# Design review: a minibinder for a Streptomyces recombinase zinc beta ribbon domain-containing protein

Target, possibly one domain of the full protein: MTRDSRLAGYAITGQGRKAEILYVDGAPLMAHKPIIPAETWWELQDVLNGRSTVPRREKRSVPTLLAGLRILRCGVCGANMVGDVRSGKPYYRCHRPRGAVAGHGGLAVSQGVVDDIVARRVWMRLSALDPADPADSRLLTEASKRFTAQRDTSERKAELVAARTELEHVRAARHNLQTDREAGLYDDETGQVMYRESALRLRDQEAVVTARVADLEAAAENTVDIPAEWTEPGEDPIGPGSLWESWDLAERRAFLALFVDAVDIAKAAGRGLRANTEERVGIRWAGEDGDKV

Starting binder: MSEEEMEEILRKALKLVKGMTIEELKEAMKEALELQKELDDDDDDDEDNKVLRAIIFILIILLYIYLYKEKRKEKRKKQ

Modelled complex:
């Protein structure tokens, strides 16, 4: 409902998620009086889509390594697992309700323990790679393709900066136009037409640039900056002094995405969750199904 | 360029770097990075740039593997 543009009074074509605002001469066509002011409705859309011009803030949900990548799977039902916190302790849990599949009683595992297991296995797999081995060659080939795709997104960083700068300019222009109108600069008949045309054009331009910024920001979150010159590896590939430790969450996610297709969490072997978590973790590596159609 | 063509090029690249010394890998990396700068100055998003990025990634991983193995050898000598 909050995404329905008719709340702002717009004429639309189509229905449901295919509904589109009708435009005449680059301005949206109004069908009726707004239920809420159009500026308020657009601000709501910006908030819902993350298009706000407010300085970036931490995401409201607790960010996670594996669930945020959408690769973490429940071994009982196959559904994506989600991050949660109980008594200050972060967990991954299956989001499907108990009873969604026969024998499904909920599944949970310590977030920190699973994150460390997966990261160590990725780094250990890398340390043992043999380019002459066909399976390792397929992994490297697929990771290389994914790395190139990430680099294309990362090389759009200048586009992101330019788009953010354009958004700031459009918003300033809208503010200045309103201020000038309040000062009486558009009170004659010609001025009123110019004001309306400029206000509608700038509002539409802001929506377009806001959407472009959101798309570029989403793409940028999936990049890792791997230095061409490695620091000397420590004894612990994810511990103090490691490259892994130096990365932020987005970099860690991007790195894992190169090598990992899915992480399956098996049901604990007995009653209680004291079973060895190492045995519950299964990794599906990139390129493992090299015969794909 | 199709994904199949990219995979074949990468397999050939892997065979070429097989058995390179760490110094040969470092020199290849230096040359690849310099070539990448020349291609990045071109406004075209061409297939050669994509292939070069993939080769650079392979070189990075091989250098990591080499450094890791050398660290393990040094640890064994100290024991």
């Amino acid at each position: 409902m909050t995404r329905d543009s008719r709340l702002a009074g717009y004429a639309i074509t189509g229905q449901g998620r295919k509904a589109e605002i009708l435009y005449v001469d680059g301005a949206p066509l109004m069908a009726h009086k707004p239920i809420i002011p159009a500026e308020t409705w657009w601000e709501l859309q910006d908030v819902l889509n993350g298009r706000s011009t407010v300085p970036r803030r931490e995401k409201r949900s607790v960010p996670t390594l594996l669930a945020g990548l959408r690769i973490l799977r429940c071994g009982v039902c196959g559904a994506n697992m989600v991050g949660d916190v109980r008594s200050g302790k972060p967990y991954y849990r299956c989001h499907r309700p108990r009873g969604a599949v026969a024998g499904h009683g909920g599944l949970a595992v310590s977030q920190g323990v699973v994150d460390d297991i997966v990261a160590r296995r990725v780094w250990m797999r890398l340390s043992a790679l043999d380019p002459a081995d066909p399976a390792d060659s397929r992994l490297l080939t697929e990771a290389s393709k994914r790395f190139t795709a990430q680099r294309d997104t990362s090389e759009r960083k200048a586009e992101l900066v330019a788009a953010r700068t354009e958004l700031e300019h459009v918003r300033a222009a809208r503010h200045n136009l309103q201020t000038d109108r309040e000062a009486g600069l558009y009170d004659d008949e010609t001025g009123q037409v110019m004001y309306r045309e400029s206000a509608l054009r700038l509002r539409d331009q802001e929506a377009v640039v806001t959407a472009r910024v959101a798309d570029l920001e989403a793409a940028a979150e999936n990049t890792v900056d791997i230095p061409a010159e490695w620091t000397e590896p420590g004894e612990d590939p994810i511990g103090p002094g490691s490259l892994w430790e130096s990365w932020d969450l987005a970099e860690r996610r991007a790195f894992l995405a190169l090598f990992v297709d899915a992480v399956d969490i098996a049901k604990a072997a007995g009653r209680g969750l004291r079973a060895n978590t190492e045995e519950r973790v299964g990794i599906r590596w990139a390129g493992e199904d090299g015969d794909k159609v | 360029m199709s994904e199949e063509e990219m995979e074949e090029i990468l397999r050939k690249a892997l065979k070429l770097v097989k058995g390179m010394t760490i110094e040969e890998l470092k020199e290849a990396m230096k040359e690849a990075l310099e070539l990448q700068k020349e291609l990045d100055d071109d406004d075209d998003d061409d297939e050669d740039n994509k292939v070069l990025r993939a080769i650079i990634f392979i070189l990075i991983i091989l250098l990591y593997i080499y450094l890791y193995k050398e660290k393990r050898k040094e640890k064994r000598k100290k024991q």

The site combined a largely hydrophobic helical surface, including target Trp123, Leu140, Phe147 and Phe259, with a loop around Trp230. The 79-residue binder met it mainly through helix 3, with helix 1 alongside. Residues numbered above 100 below are the target's.

All structures and binding outcomes here were computed, and none was measured. Each round edited the best design so far, called the incumbent.

## The middle of helix 3

Round 1 combined p.Ile61Val and p.Tyr64Leu. Binder Ile61 had touched target Leu140, while Tyr64 lay against Trp123, Leu126, Ser127 and Trp230. Against the incumbent, predicted binding was far weaker. No reliable complex emerged, perhaps because two smaller side chains left the hydrophobic surface poorly covered.

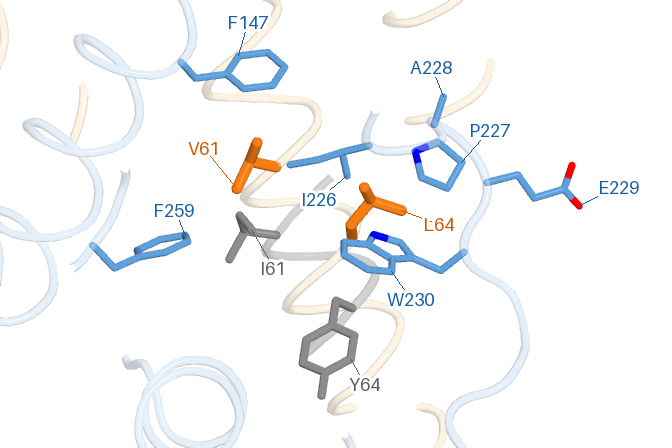
Edits p.Ile61Val and p.Tyr64Leu on the earlier pose, old side chains gray and new orange, with target Phe147, Ile226 and Trp230 in blue. Each close-up shows one of several predicted models, with close polar atoms joined by dashes; the discussion ignores those that don't recur across predictions.

Round 2 paired p.Leu62Val, at a contact with target Pro131, and p.Tyr64Phe, which removed the tyrosine's hydroxyl. Modeling suggested a large loss of affinity. The binder could not be placed with confidence, and neither edit could be blamed individually.

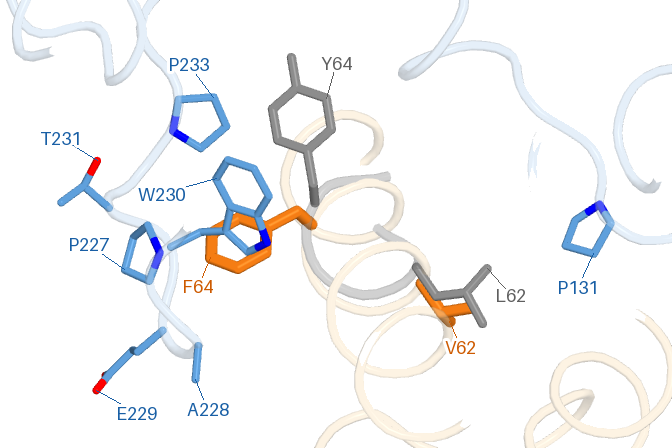
Edits p.Leu62Val and p.Tyr64Phe on the earlier pose, near target Pro131, Trp230 and Pro233.

## The flanking contacts

Round 3 made p.Leu14Glu in helix 1, where leucine had rested against target Ser137. The variant was flagged as probably far looser than the incumbent. It had no dependable pose; the cost of partly burying a carboxylate was one plausible cause.

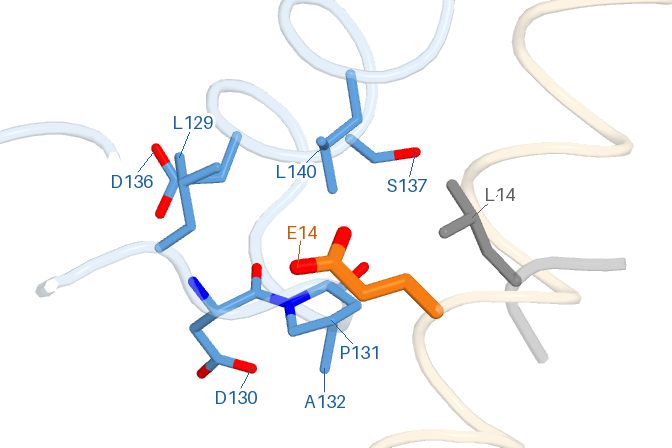
Edit p.Leu14Glu on the earlier pose, near target Pro131, Asp136 and Ser137.

Round 4 brought p.Met29Leu in helix 2 and p.Lys50Met in helix 3, whose old side chains had touched target Ala228 and Thr148, respectively. With both edits, the binder was expected to bind better, and it became the incumbent. Leu29 made no consistent contact and Met50 only grazed Thr148. The pose shifted, however, bringing binder Leu10 to target Ser144, Ile61 to Trp230 and Leu63 to Thr231, so the benefit may have been indirect.

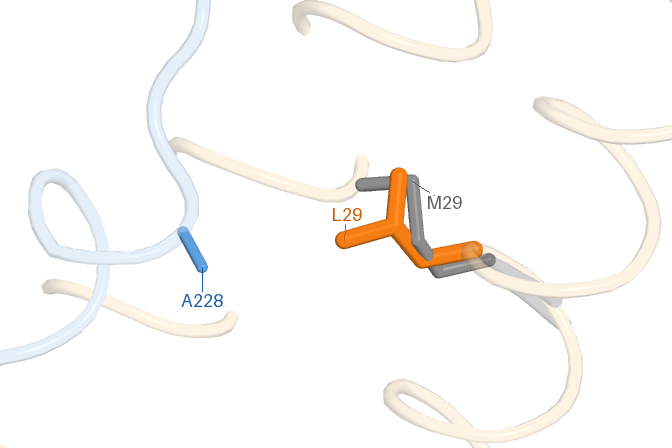
Edit p.Met29Leu beside target Ala228.

## Along helix 3 and across to helix 1

Round 5 joined p.Leu63Phe and p.Tyr64Phe. Both old residues had touched target Thr231, with Tyr64 also reaching Trp123, Leu126, Ser127 and Pro233. The complex was predicted to form far less readily, and its geometry was uncertain. Hydroxyl loss was a suspect shared with round 2, but was never tested alone.

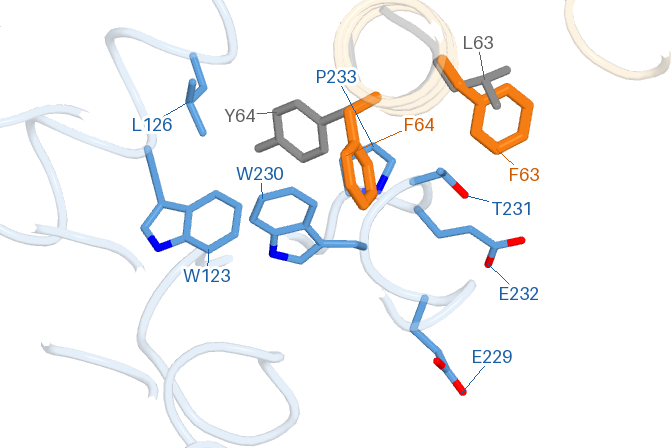
Edits p.Leu63Phe and p.Tyr64Phe on the earlier pose, near target Trp123, Thr231 and Pro233.

Round 6 tried p.Ile65Ala and p.Lys71Ile. Binder Ile65 had contacted target Leu129, and Lys71 had hydrogen-bonded to the Pro233 backbone. Computed binding was far weaker than the incumbent's. No trustworthy pose remained, possibly in part because an isoleucine side chain cannot donate that bond.

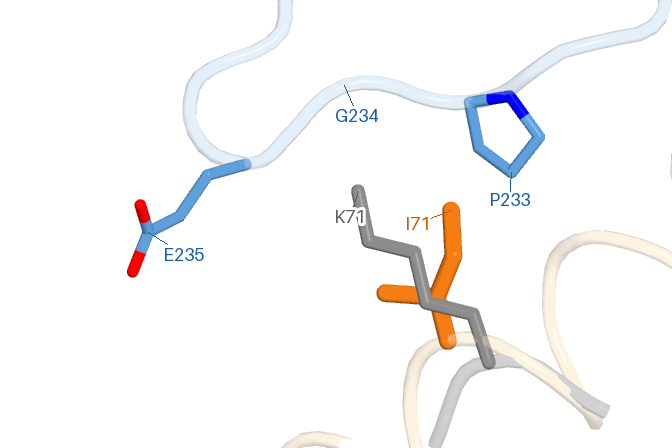
Edit p.Lys71Ile on the earlier pose, near target Pro233, Gly234 and Glu235.

Round 7 introduced p.Ile61Lys where isoleucine had nestled against target Leu140 and Trp230. Modeling indicated that the binder lost much of its affinity. It found no convincing placement, probably because this nonpolar patch offered a charge no partner.

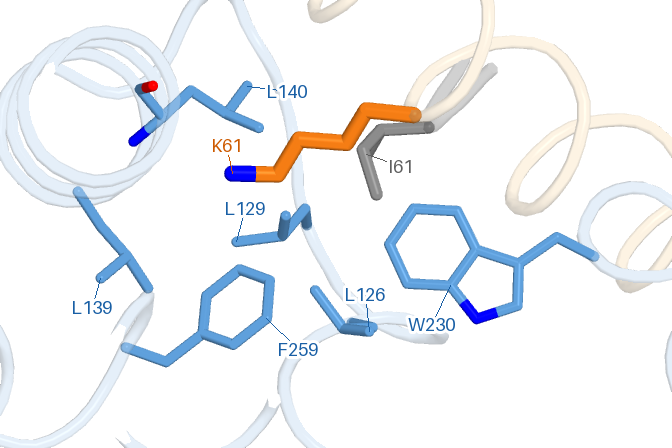
Edit p.Ile61Lys on the earlier pose, near target Leu140, Trp230 and Phe259.

Round 8 combined p.Glu7Asp, at a salt bridge with target Lys145, and p.Lys71Leu, at the hydrogen bond to Pro233. The predicted consequence for complex formation was a large loss. No pose was reliable enough to show why, though a shorter acid and a missing donor could have weakened both polar links.

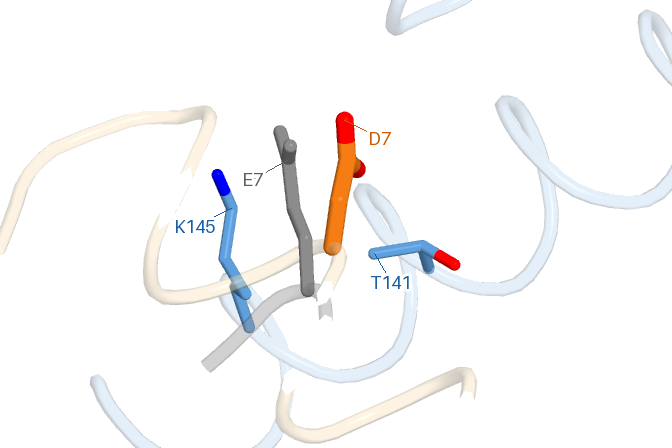
Edit p.Glu7Asp on the earlier pose, near target Thr141 and Lys145.

Round 9 made p.Val51Gln and p.Ile65Ala. Binder Val51 had lacked a regular target partner, while Ile65 had touched Leu129. The variant was predicted to bind more tightly and became the incumbent. Gln51 remained unengaged, Ala65 met target Ser127, and binder Ala54 gained a backbone hydrogen bond to Ser144. A smaller residue 65 may have let the helix settle closer, although neither edit was isolated. In hindsight, suspicion for round 6 fell on p.Lys71Ile.

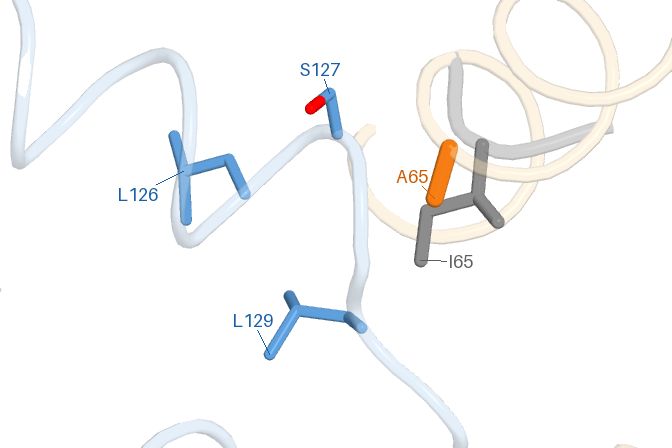
Edit p.Ile65Ala beside target Leu126, Ser127 and Leu129.

Round 10 tested p.Met6Tyr and p.Leu29Lys. Binder Met6 had leaned on target Lys145, and Leu29 now brushed Ala228. With these edits, the binder was expected to bind worse. Tyr6 reached Thr141 and Lys145, and Lys29 hydrogen-bonded to the Ala228 backbone. Binder Glu7 lost its salt bridge to Lys145, however, which may have outweighed those additions.

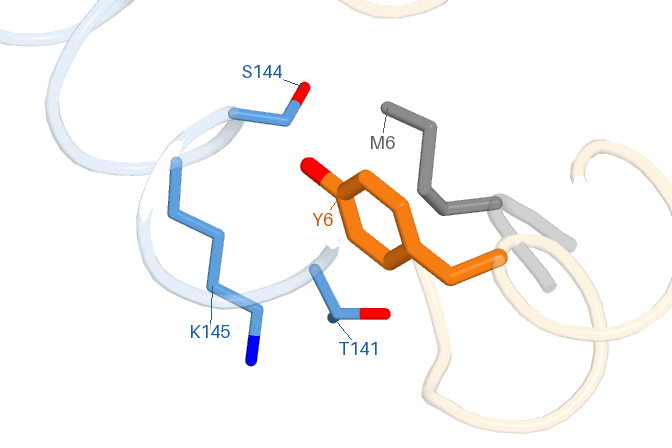
Edit p.Met6Tyr near target Thr141 and Lys145, with the old binder laid onto the new pose.

## Helix 3 beside target Trp123 and Ser127

Round 11 applied p.Tyr64Ile to the ring spanning target Trp123, Leu126, Ser127, Thr231 and Pro233. The complex was predicted to form less readily. Ile64 touched only Trp123 and Trp230, while binder Ile60 and Ile61 lost Trp230, suggesting that the beta-branched replacement disturbed its neighbors' fit.

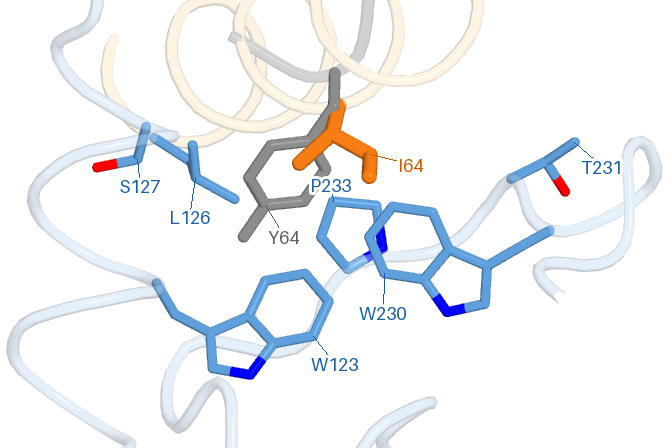
Edit p.Tyr64Ile among target Trp123, Trp230 and Pro233.

Round 12 made p.Lys69Arg, where lysine had touched target Ala128 and hydrogen-bonded to the Leu129 backbone. Predicted binding was about equivalent, so the incumbent stayed. Arg69 bonded to the backbones of Ser127, Ala128 and Leu129, a gain perhaps offset by the loss of binder Ala54's bond to Ser144.

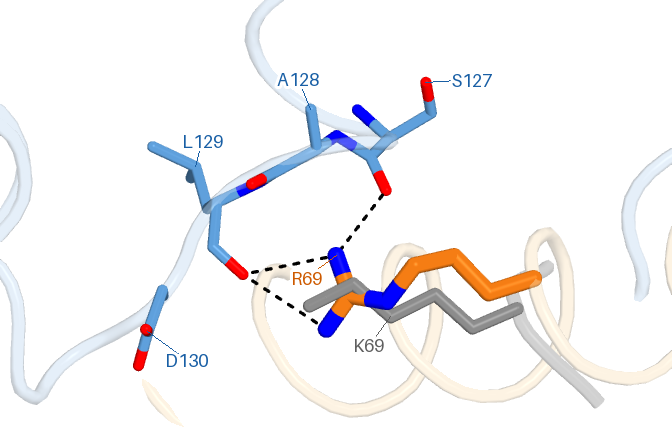
Edit p.Lys69Arg beside target Ser127, Ala128 and Leu129.

Round 13 coupled p.Ile61Leu with p.Tyr64Asn. Binder Ile61 had contacted target Leu126, Leu140 and Trp230, and Tyr64 still bridged Trp123 and Pro233. Modeling suggested that affinity was roughly retained, and the edits were not kept. Leu61 met Leu140, Trp230 and Phe259, while Asn64 touched only Trp230. Leucine may have compensated for the missing ring; either way, tyrosine was dispensable in this pairing.

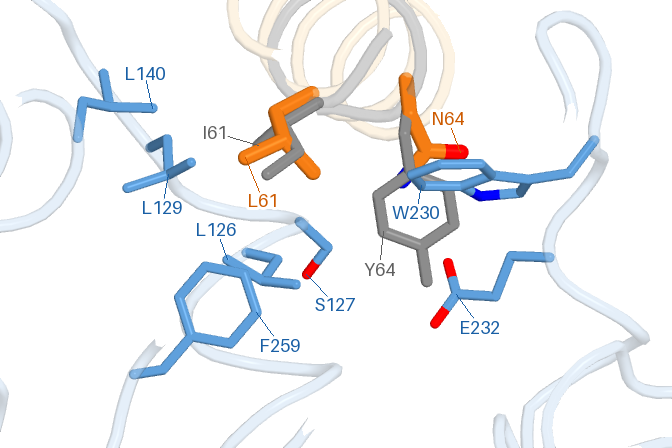
Edits p.Ile61Leu and p.Tyr64Asn among target Leu140, Trp230 and Phe259.

## The target's Phe147 pocket and its rim

Round 14 combined p.Phe57Ala and p.Leu67Arg. Binder Phe57 had sat among target Ala143, Ser144, Phe147, Ile226, Leu258 and Phe259, and Leu67 against Thr231 and Pro233. The computed effect on complex formation was a large loss, with no credible pose. Emptying the pocket was a likely cause, though the added charge could have contributed.

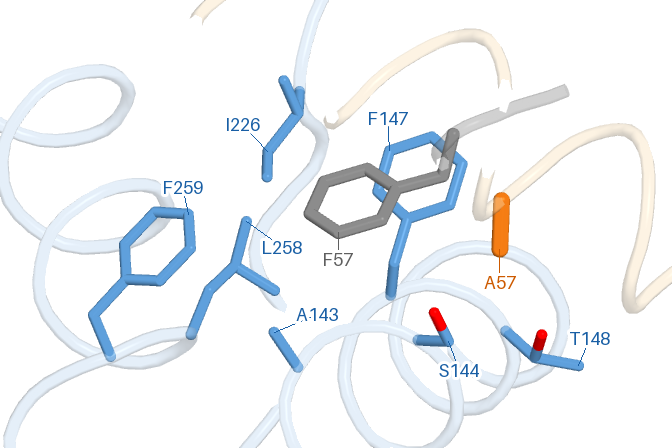
Edit p.Phe57Ala among target Phe147, Ile226, Leu258 and Phe259.

Round 15 paired p.Glu3Phe, at a faint contact with target Lys145, and p.Phe57Ile in that same pocket. The prediction flagged probably far looser binding. Phe3 lay against Lys145, but Ile57 kept only Ser144 and Phe147. Isoleucine seemed too short for the pocket, although its effect was not separated from that of Phe3.

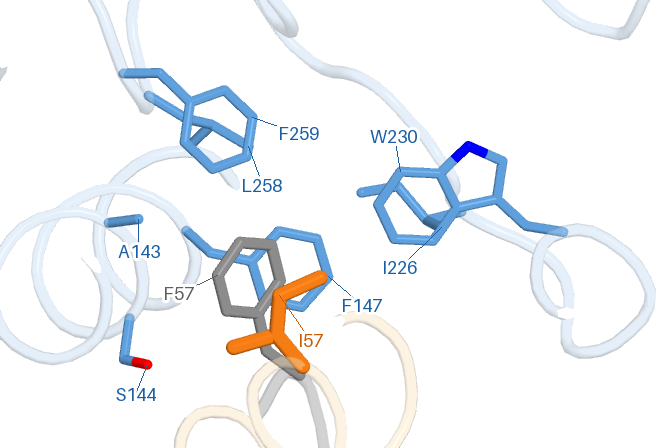
Edit p.Phe57Ile among target Ser144, Phe147, Ile226 and Phe259.

Round 16 made p.Met50Lys, restoring the starting residue where methionine had skimmed target Thr148. The binder was expected to bind far better and became the incumbent. Lys50 only brushed Thr148 and Asp152, but the pose shifted: binder Glu3 met target Thr141, Leu10 met Leu140, and Glu7 left its Lys145 salt bridge for Ser137. Attraction to Asp152 may have helped, though such light contacts did not explain so large a gain.

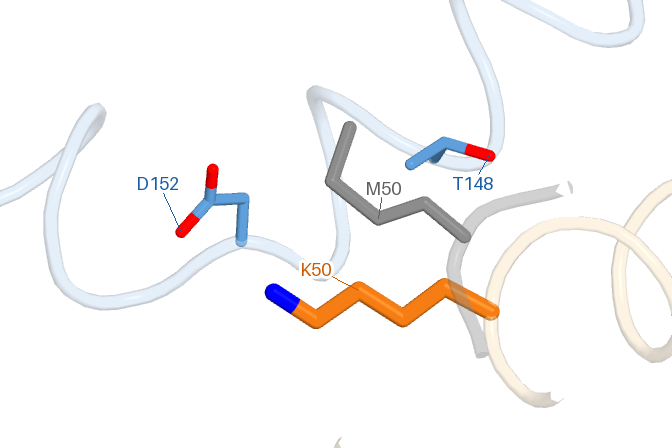
Edit p.Met50Lys beside target Thr148 and Asp152.

## The whole interface

The best design overall came from round 16: MSEEEMEEILRKALKLVKGMTIEELKEALKEALELQKELDDDDDDDEDNKQLRAIIFILIILLYAYLYKEKRKEKRKKQ

It carried p.Met29Leu, p.Val51Gln and p.Ile65Ala, and was predicted to bind far better than the start, with a confidently modeled interface.

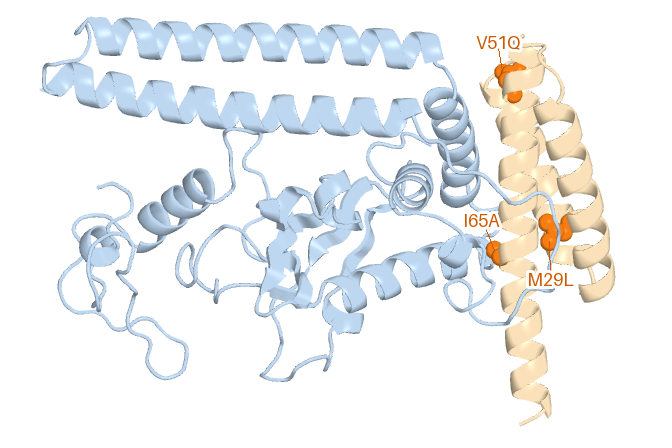
The final complex, target pale blue and binder pale orange, with side chains that differ from the start as orange spheres.

The predictions favored a hydrophobic face on binder helix 3. That meant a large aromatic at 57 against target Phe147, Ile226 and Leu258, and isoleucine or possibly leucine at 61. Tyrosine was the best-supported choice at 64, beside Trp123 and Pro233, while a small alanine at 65 fitted against Trp123, Leu126 and Ser127. On the flanks, nonpolar binder Leu14 ended against target Leu129, Pro131 and Leu140, and Leu29 against Trp230.

At the edges, the predictions favored lysine at binder 50 and, on paired evidence only, at 71, which finally formed a salt bridge with target Glu232. They disfavored glutamate at 14, lysine at 61, isoleucine at 64, and the pairs that shrank Phe57 or introduced Phe64. Extra contacts alone did not ensure better predicted binding, and every gain came with changes beyond the edited positions.